A target built largely from long helices poses an awkward chemical problem: its leucines and isoleucines lie among lysines, arginines and glutamates. A binder has to cover nonpolar surface without burying an unpaired charge or crowding a neighboring side chain. The target here is intraflagellar transport protein 20 from Ciliophora, possibly just one domain of it, and the binder is a 75-residue minibinder with two helices.

Target sequence: MSQNAAVAITFDDNNQIRVLEADKYKETENLKNESLSFLKKIVNFNETVEGVIDVLNTQAHRIENEKLKSVGVRNKIEGESESRKRKAQELQSLINEKKMELERLQTEYELLLKVTAGQKLLIDKLTNNES

Starting binder: GPNSPDSLLQKAAKQLKEIIETAIRIANIIIKLLELELESAKANGDSNEEEDEIINEKIEALEELIDLLERFLSQ

The two are predicted to dock like this:
């Protein structure tokens, strides 16, 4: 940060040194830099979250396929209590409710990411207009 | 004005907060789904130590992600 200097020294995208008058560009440059850093943090987090969601979706599909293979063997174990059967049905209902909520939130998340991409284009325009 | 650099940056900050809050909600729902799948496997007699360990590792990773995202919201 060179906010206390009369002349600021910065690096551009090619790592070339630039010298700017700090007082004249201070407020606009700080807002631009903070917004770009903020968006980079969003992109990094979004990529991490999408990666985790993709892994979980893949693993849920794998677990579901393994259950289908095992059902034929386990149908012979019908001596289990009604309490376990009722608990399993309750758990399946809760799982279905949460899967529906997840689908809705994933749609909202994708829309928010689209808006963020649009905001990045606007910030890039402001950066180019001030260069 | 509504299209000034300050207004656009404030709009971006608000949308970042919404994105982070939504990501936390998604992560919490995924954790709940993983916990329910563990419990369902126990109820059906389907417990497998290797599969349970993988699921618990994913839960732990998501809990760390939530903690990180909550720290960003506190800034």
């Amino acid at each position: 940060m060179s906010q206390n200097a009369a002349v600021a020294i910065t690096f551009d995208d090619n790592n070339q040194i630039r010298v700017l008058e700090a007082d004249k560009y201070k407020e606009t440059e700080n807002l631009k830099n903070e917004s770009l850093s903020f968006l980079k943090k969003i992109v990094n987090f979004n990529e991490t979250v999408e990666g985790v969601i993709d892994v979980l979706n893949t693993q849920a599909h794998r677990i579901e396929n393994e259950k289908l293979k095992s059902v034929g063997v386990r149908n012979k174990i019908e001596g289990e209590s009604e309490s376990r059967k009722r608990k399993a049905q309750e758990l399946q209902s809760l799982i279905n409710e949460k899967k529906m909520e997840l689908e809705r939130l994933q749609t909202e998340y994708e829309l928010l990411l689209k808006v963020t991409a649009g905001q990045k284009l606007l910030i890039d325009k402001l950066t180019n207009n001030e260069s | 004005g509504p299209n000034s650099p300050d207004s656009l940056l404030q709009k971006a900050a608000k949308q970042l907060k919404e994105i982070i809050e939504t990501a936390i909600r998604i992560a919490n729902i995924i954790i709940k789904l993983l916990e329910l799948e563990l419990e369902s496997a126990k109820a059906n007699g389907d417990s497998n130590e290797e599969e349970d360990e993988i699921i618990n590792e994913k839960i732990e990773a998501l809990e760390e992600l939530i903690d990180l995202l909550e720290r960003f919201l506190s800034q």

Every structure and binding outcome here is computed by a structure prediction model, and none is measured. Each design is made from, and compared with, the best one so far, called the parent sequence. Swaps always refer to binder residues. The first parent is the starting binder, which the model cannot place on the target with confidence.

## Design 1: L16→Y and I26→F

L16→Y and I26→F together give a predicted loss. Both swaps replace aliphatic side chains in the binder's first helix with larger aromatic rings. Neither this design nor its parent has a reliable pose, so contacts cannot explain the difference.

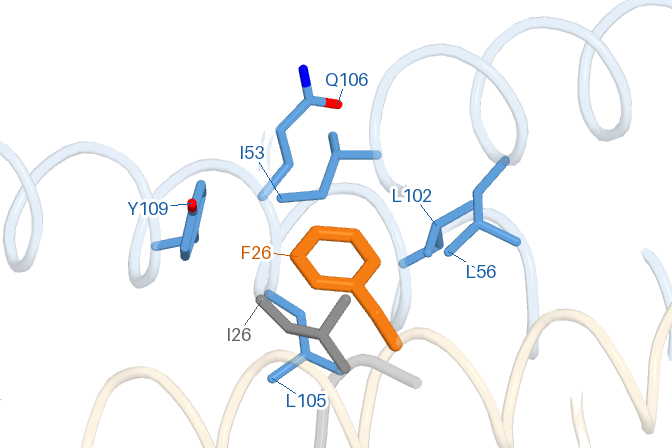
I26→F is shown with the old side chain in gray, the new one in orange, and target residues I53, L56, L102, L105, Q106 and Y109 in blue. Only one of the repeated predictions is pictured each time, with dashes for its possible hydrogen bonds; only those that persist from model to model count as bonds in the text.

## Design 2: I19→P and L65→T

With I19→P in the first helix and L65→T in the second, the design underperforms in silico. Its placement remains uncertain. Proline lacks the backbone NH that a helix needs, and threonine favors helices less than leucine, so a less stable binder fold is a plausible cause.

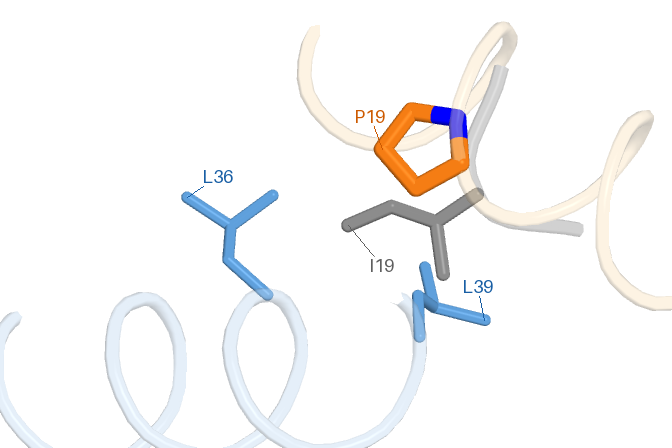
I19→P is shown with target L36 and L39, the old binder laid onto the new pose.

## Design 3: L9→V and E18→A

L9→V and E18→A leave predicted affinity about where it was. These swaps shorten a hydrophobic side chain and remove a negative charge, both in the first helix. There is still no dependable pose from which to read contacts.

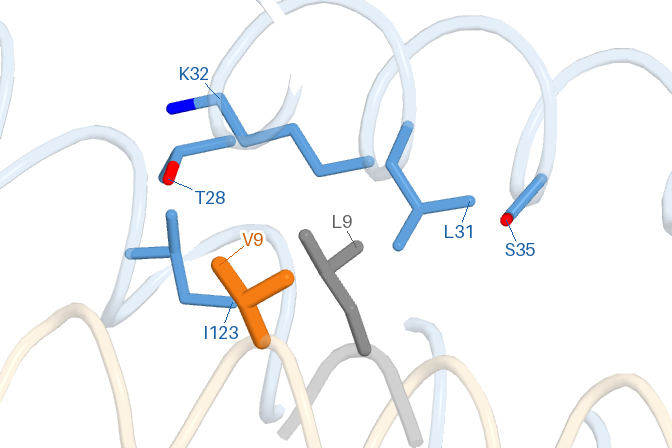
L9→V is shown with target T28, L31, K32, S35 and I123.

## Design 4: S40→T and F72→Y

The pair S40→T and F72→Y comes out level with the parent sequence in the prediction. The changes are conservative, adding a methyl group in the first helix and a hydroxyl in the second, and the binder's position stays unresolved.

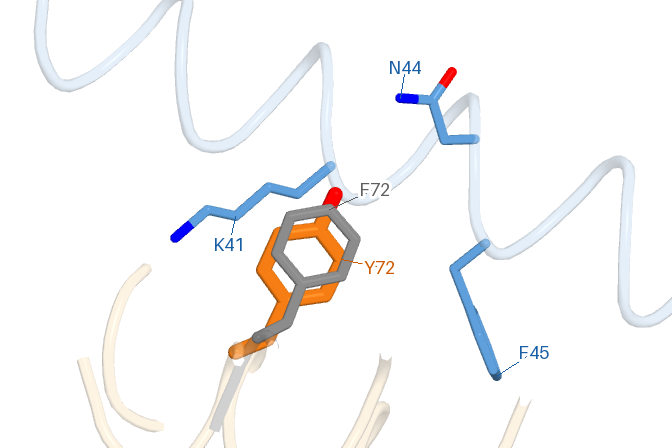
F72→Y is shown with target K41, N44 and F45.

## Design 5: A43→V

A43→V alone is predicted to bind more tightly, and it becomes the parent sequence. The model now places the binder with confidence. V43, near the end of the first helix, packs against target K87, A88 and L91 and makes a backbone hydrogen bond to target R84.

Alanine could make that backbone bond too, so the likelier benefit is valine's extra nonpolar bulk. It can rest on the leucine, the alanine and the hydrocarbon stems of the basic residues, which may anchor this end of the helix.

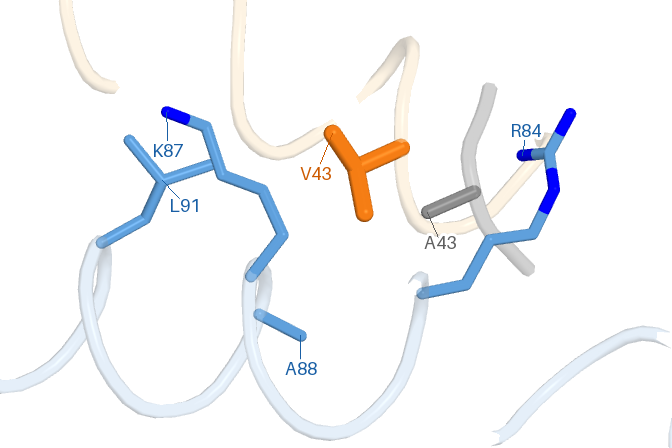
A43→V is shown with target R84, K87, A88 and L91.

## Design 6: I29→T and L33→I

Predicted affinity rises with I29→T and L33→I, and both are carried forward. In the first helix, binder I29 lies against target K98, E101, L102 and L105, while the smaller T29 keeps only K98 and L102. Binder position 33 moves from target I95 and K98 to K98, K99 and L102.

The pose shifts, bringing binder T22 onto target E108 and binder S40 onto target L91, though binder E51 also nears the like-charged target E66. Threonine may suit a partly charged rim, and isoleucine may seat better on the target's leucine, but neither swap can be credited separately.

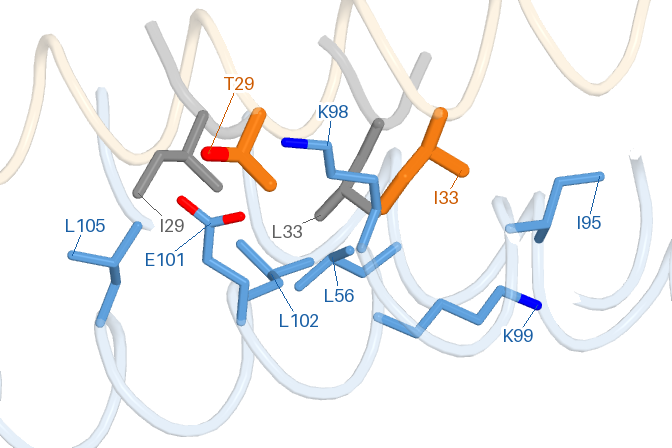
I29→T and L33→I are shown with target L56, I95, K98, K99, E101, L102 and L105.

## Design 7: I26→L and I33→Y

I26→L with I33→Y produces a large predicted loss. In the parent, binder I26 nestles among target L102, L105, Q106 and Y109, and binder I33 meets L102 from its other side. After the swaps, no reliable pose remains. Leucine branches at a different carbon and tyrosine is much bulkier, so either could spoil a close fit.

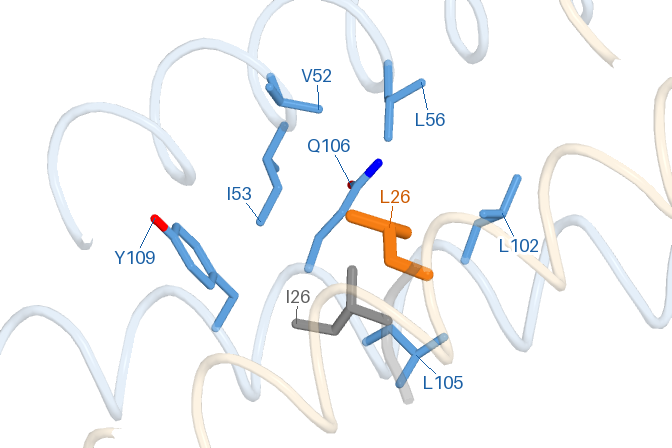
I26→L is shown with target V52, I53, L56, L102, L105, Q106 and Y109.

## Design 8: D6→E and K58→A

D6→E and K58→A come out far behind in the prediction. Binder D6, early in the first helix, has no lasting contact, and E6 only grazes target A6. Binder K58, in the second helix, brushes target V55, which A58 no longer does. These local changes hardly explain so large a drop. The pose also moves, separating binder T22 from target E108 and binder L69 from target F45.

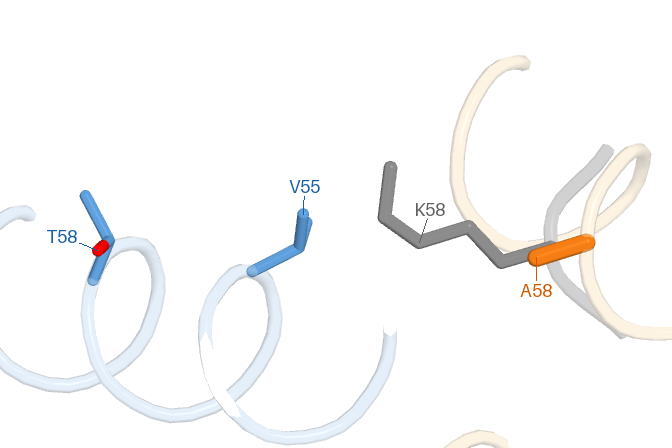
K58→A is shown with target V55 and T58.

## Design 9: K11→R

K11→R makes no clear difference to predicted binding. Lysine and arginine both keep a positive charge at this first-helix position and just skim target Q119. Elsewhere, binder L8 gains packing on target L126, while binder R25 loses its salt bridge to target E108.

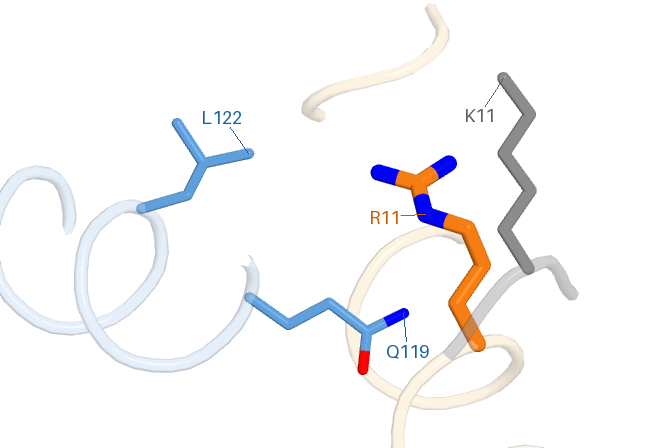
K11→R is shown with target Q119 and L122.

## Design 10: D46→E

D46→E performs much like the parent sequence in silico. In the binder's loop, D46 forms a salt bridge with target R74, which the longer glutamate does not keep. As the pose shifts, binder L65 and F72 settle on target F45 and F38, respectively. Either the bridge contributes little or the new packing offsets its loss.

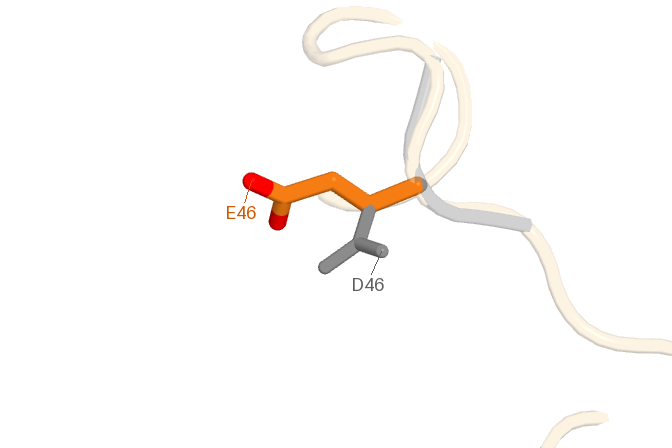
D46→E is shown with the old binder laid onto the new pose and no target residue close enough to draw.

## Design 11: E37→Q and N44→Q

With E37→Q and N44→Q, predicted affinity holds steady. Binder position 37 trades target I95 for target I63. Binder N44, at the end of the first helix, lightly touches target R74 and A88, whereas Q44 packs on A88. Both positions stay polar, and the negative charge at 37 appears dispensable in this pairing.

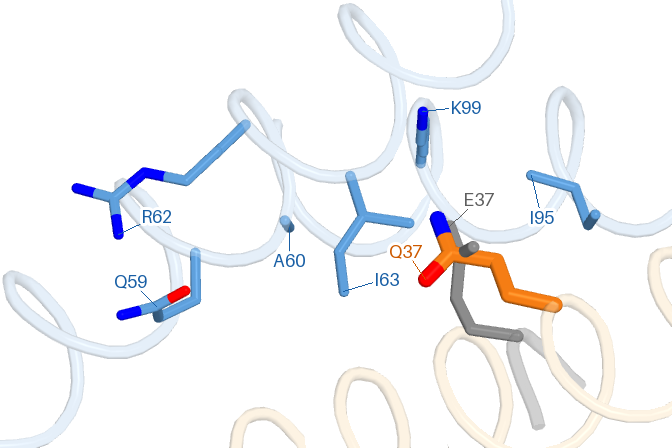
E37→Q is shown with target Q59, A60, R62, I63, I95 and K99.

## Design 12: I30→E

I30→E yields neither a predicted gain nor a loss. Binder I30 packs between target L56 and L102, while the glutamate finds no stable partner, as might be expected of a charge offered to leucines. The pose rearranges: binder L16 moves from target F38 to F45, binder L9 reaches F38, and binder L69 leaves F45. This repacking may compensate, so the result does not show that the original pose accepts a charge here.

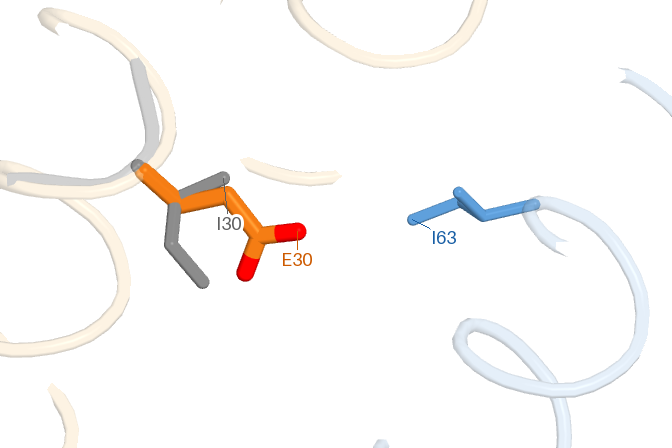
I30→E is shown with target I63, the old binder laid onto the new pose.

## Design 13: I20→M and I55→D

The design carrying I20→M and I55→D is predicted to bind far more weakly. Binder I20 is in faint contact with target F45, and M20 is equally marginal at target F38 and I42. Position 55, in the binder's second helix, has no regular target contact either way.

The pose shifts, and binder E18 leaves target L112 while binder V43 leaves target A88 and L91. Aspartate may disturb packing between the binder's own helices, although the methionine could also be responsible.

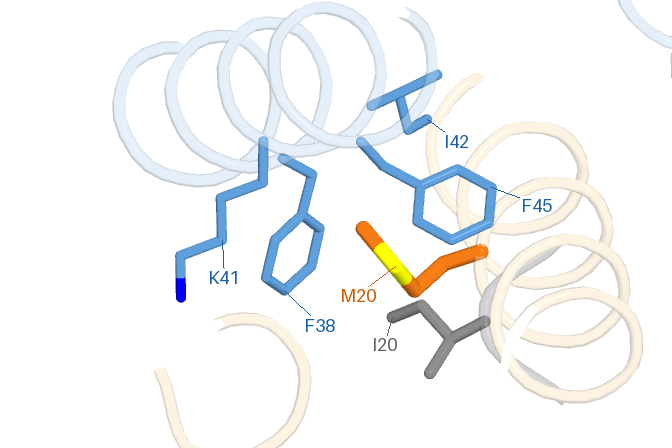
I20→M is shown with target F38, K41, I42 and F45.

## Design 14: I26→E and V43→F

Predicted affinity falls sharply with I26→E and V43→F. The model can no longer place the binder reliably. Glutamate puts a charge where isoleucine covered target L102, L105 and Y109, and phenylalanine may be too large for valine's place beside target A88 and L91. Either change could account for the result.

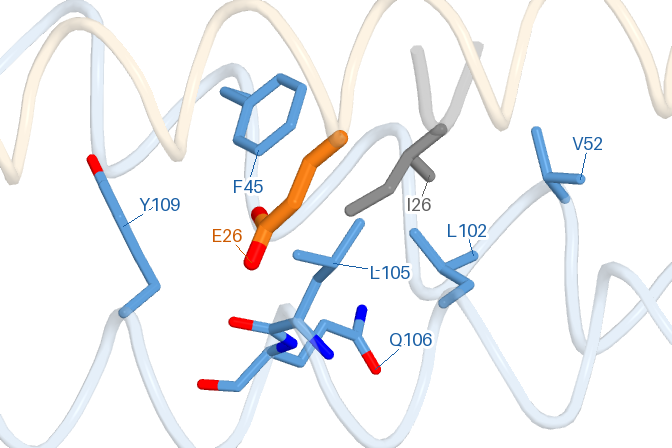
I26→E is shown with target F45, V52, L102, L105, Q106 and Y109.

## Design 15: I33→V and A41→L

I33→V together with A41→L underperforms badly in silico, and the pose becomes uncertain. Valine shortens the side chain that reaches target K98, K99 and L102. Binder A41, further along the first helix, has no persistent target contact, but a leucine there could crowd its surroundings. Lost packing and added bulk cannot be told apart here.

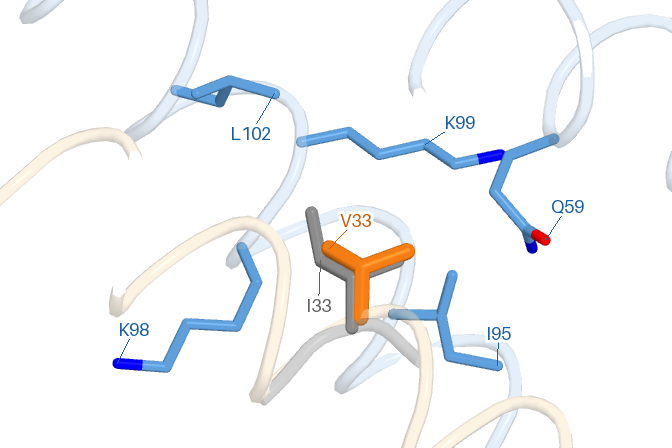
I33→V is shown with target Q59, I95, K98, K99 and L102, the variant laid onto the earlier design's pose.

## Design 16: K11→Y and L36→M

K11→Y and L36→M bring a steep predicted loss, leaving no trustworthy pose. Binder K11 only skirts target Q119, whereas binder L36 packs on target L94 and I95. Flexible methionine may fit that aliphatic patch less well than leucine. However, tyrosine also removes the charge that arginine preserved at position 11, so both swaps remain suspect.

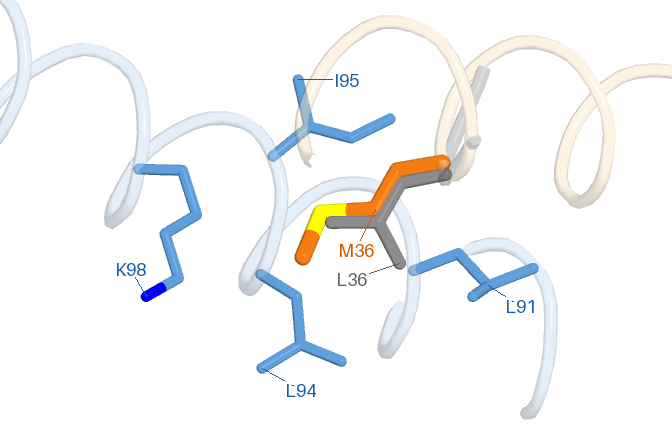
L36→M is shown with target L91, L94, I95 and K98, the variant laid onto the earlier design's pose.

## Design 17: E37→L and E39→L

E37→L plus E39→L falls far behind the parent sequence in the prediction. Binder E37 and E39 rest on target I95 and L91, respectively, which might seem to invite leucines, yet neither leucine holds a contact. The pose changes, and binder L16 loses target F38, R25 loses target E108, and I33 loses target L102. Polar side chains here may help define which face of the helix meets the target.

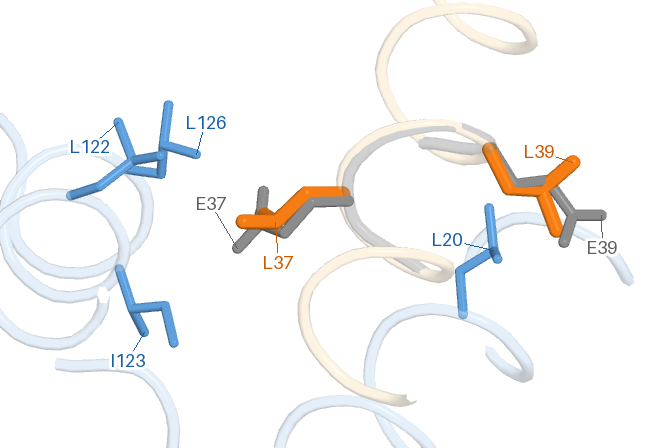
E37→L and E39→L are shown with target L20, L122, I123 and L126, the old binder laid onto the new pose.

## Design 18: L8→Q and Q15→T

L8→Q and Q15→T outperform the parent sequence in silico, and both are kept. Early in the first helix, binder L8 only brushes target L122, while Q8 packs along L122 and L126. Binder Q15 rests on target V115, and T15 adds packing on target T116 and a hydrogen bond to target Q119. Threonine's methyl and hydroxyl seem well matched to this mixed surface.

The pose adjusts so that binder L9 meets target I123, A12 meets target Q119, and T29 meets target E101. The salt bridge from binder R25 to target E108 is lost. Closer seating of this end of the helix probably explains the predicted gain, which belongs to the pair.

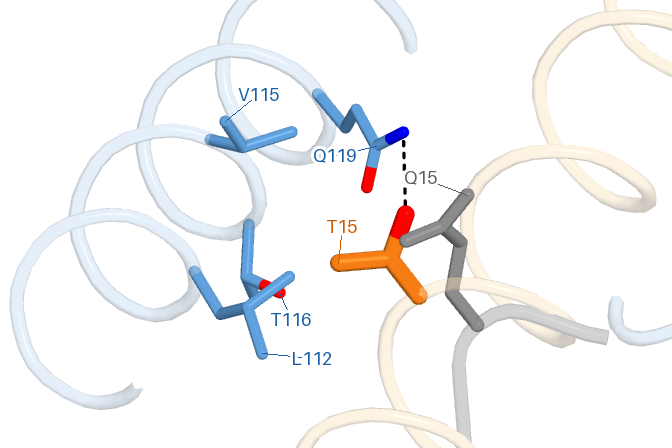
Q15→T is shown with target L112, V115, T116 and Q119.

## Design 19: L9→I and L16→I

L9→I and L16→I leave predicted binding essentially unchanged, so the parent sequence stays. Binder position 9 keeps target I123 and exchanges target I9 for target S35. Binder position 16 packs on target F38 and I42 as either isomer, while binder T29 slips off target E101. These sites appear to tolerate a change in branching.

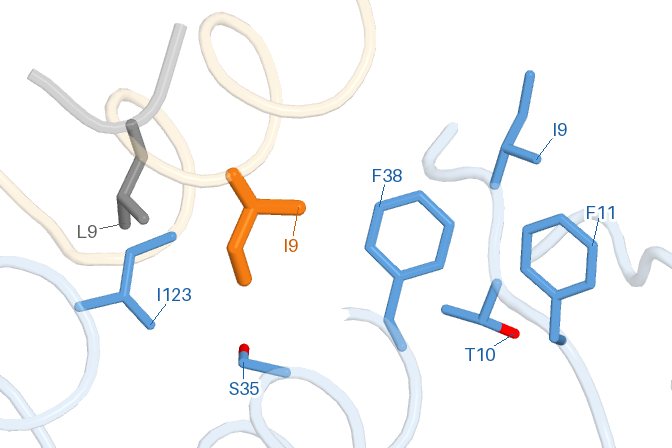
L9→I is shown with target I9, T10, F11, S35, F38 and I123.

## What this target wants

Design 18 is the best overall, carrying L8→Q, Q15→T, I29→T, L33→I and A43→V. It has a confidently modelled interface and is predicted to bind far more tightly than the starting binder.

Final binder: GPNSPDSQLQKAAKTLKEIIETAIRIANTIIKILELELESAKVNGDSNEEEDEIINEKIEALEELIDLLERFLSQ

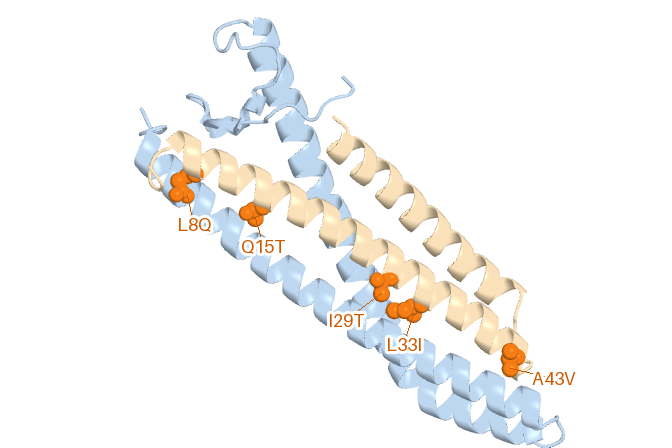
The final complex is shown with the target in pale blue, the binder in pale orange, and side chains that differ from the start as orange spheres.

The predictions favor a binder whose first helix runs along the target from R84 to T127. Its center is aliphatic: binder I19 lies on target Y109, L112 and L113, binder I26, I30 and I33 surround target L102, and binder L36 covers target L94 and I95. A compact valine at binder position 43 is the only swap that gives a predicted gain by itself. Binder positions 9 and 16 take leucine or isoleucine, and the second helix adds L62 on target L56 and L69 on target F45.

Along the edges, the favored side chains combine polarity with some packing surface: binder Q8, T15 and T29, along with E39, which forms a salt bridge to target K87, and K58, which hydrogen-bonds to target Q59. The salt bridges from binder R25 and D46 can each be lost without a net predicted penalty.

The predictions argue against reshaping or charging binder position 26, resizing 33, putting an aromatic ring at 43, replacing L36, making both 37 and 39 hydrophobic, or placing proline in the first helix. They also caution against treating binder positions with little target contact, such as 55, as free to change. These warnings all come from paired swaps, so the share of each residue remains uncertain.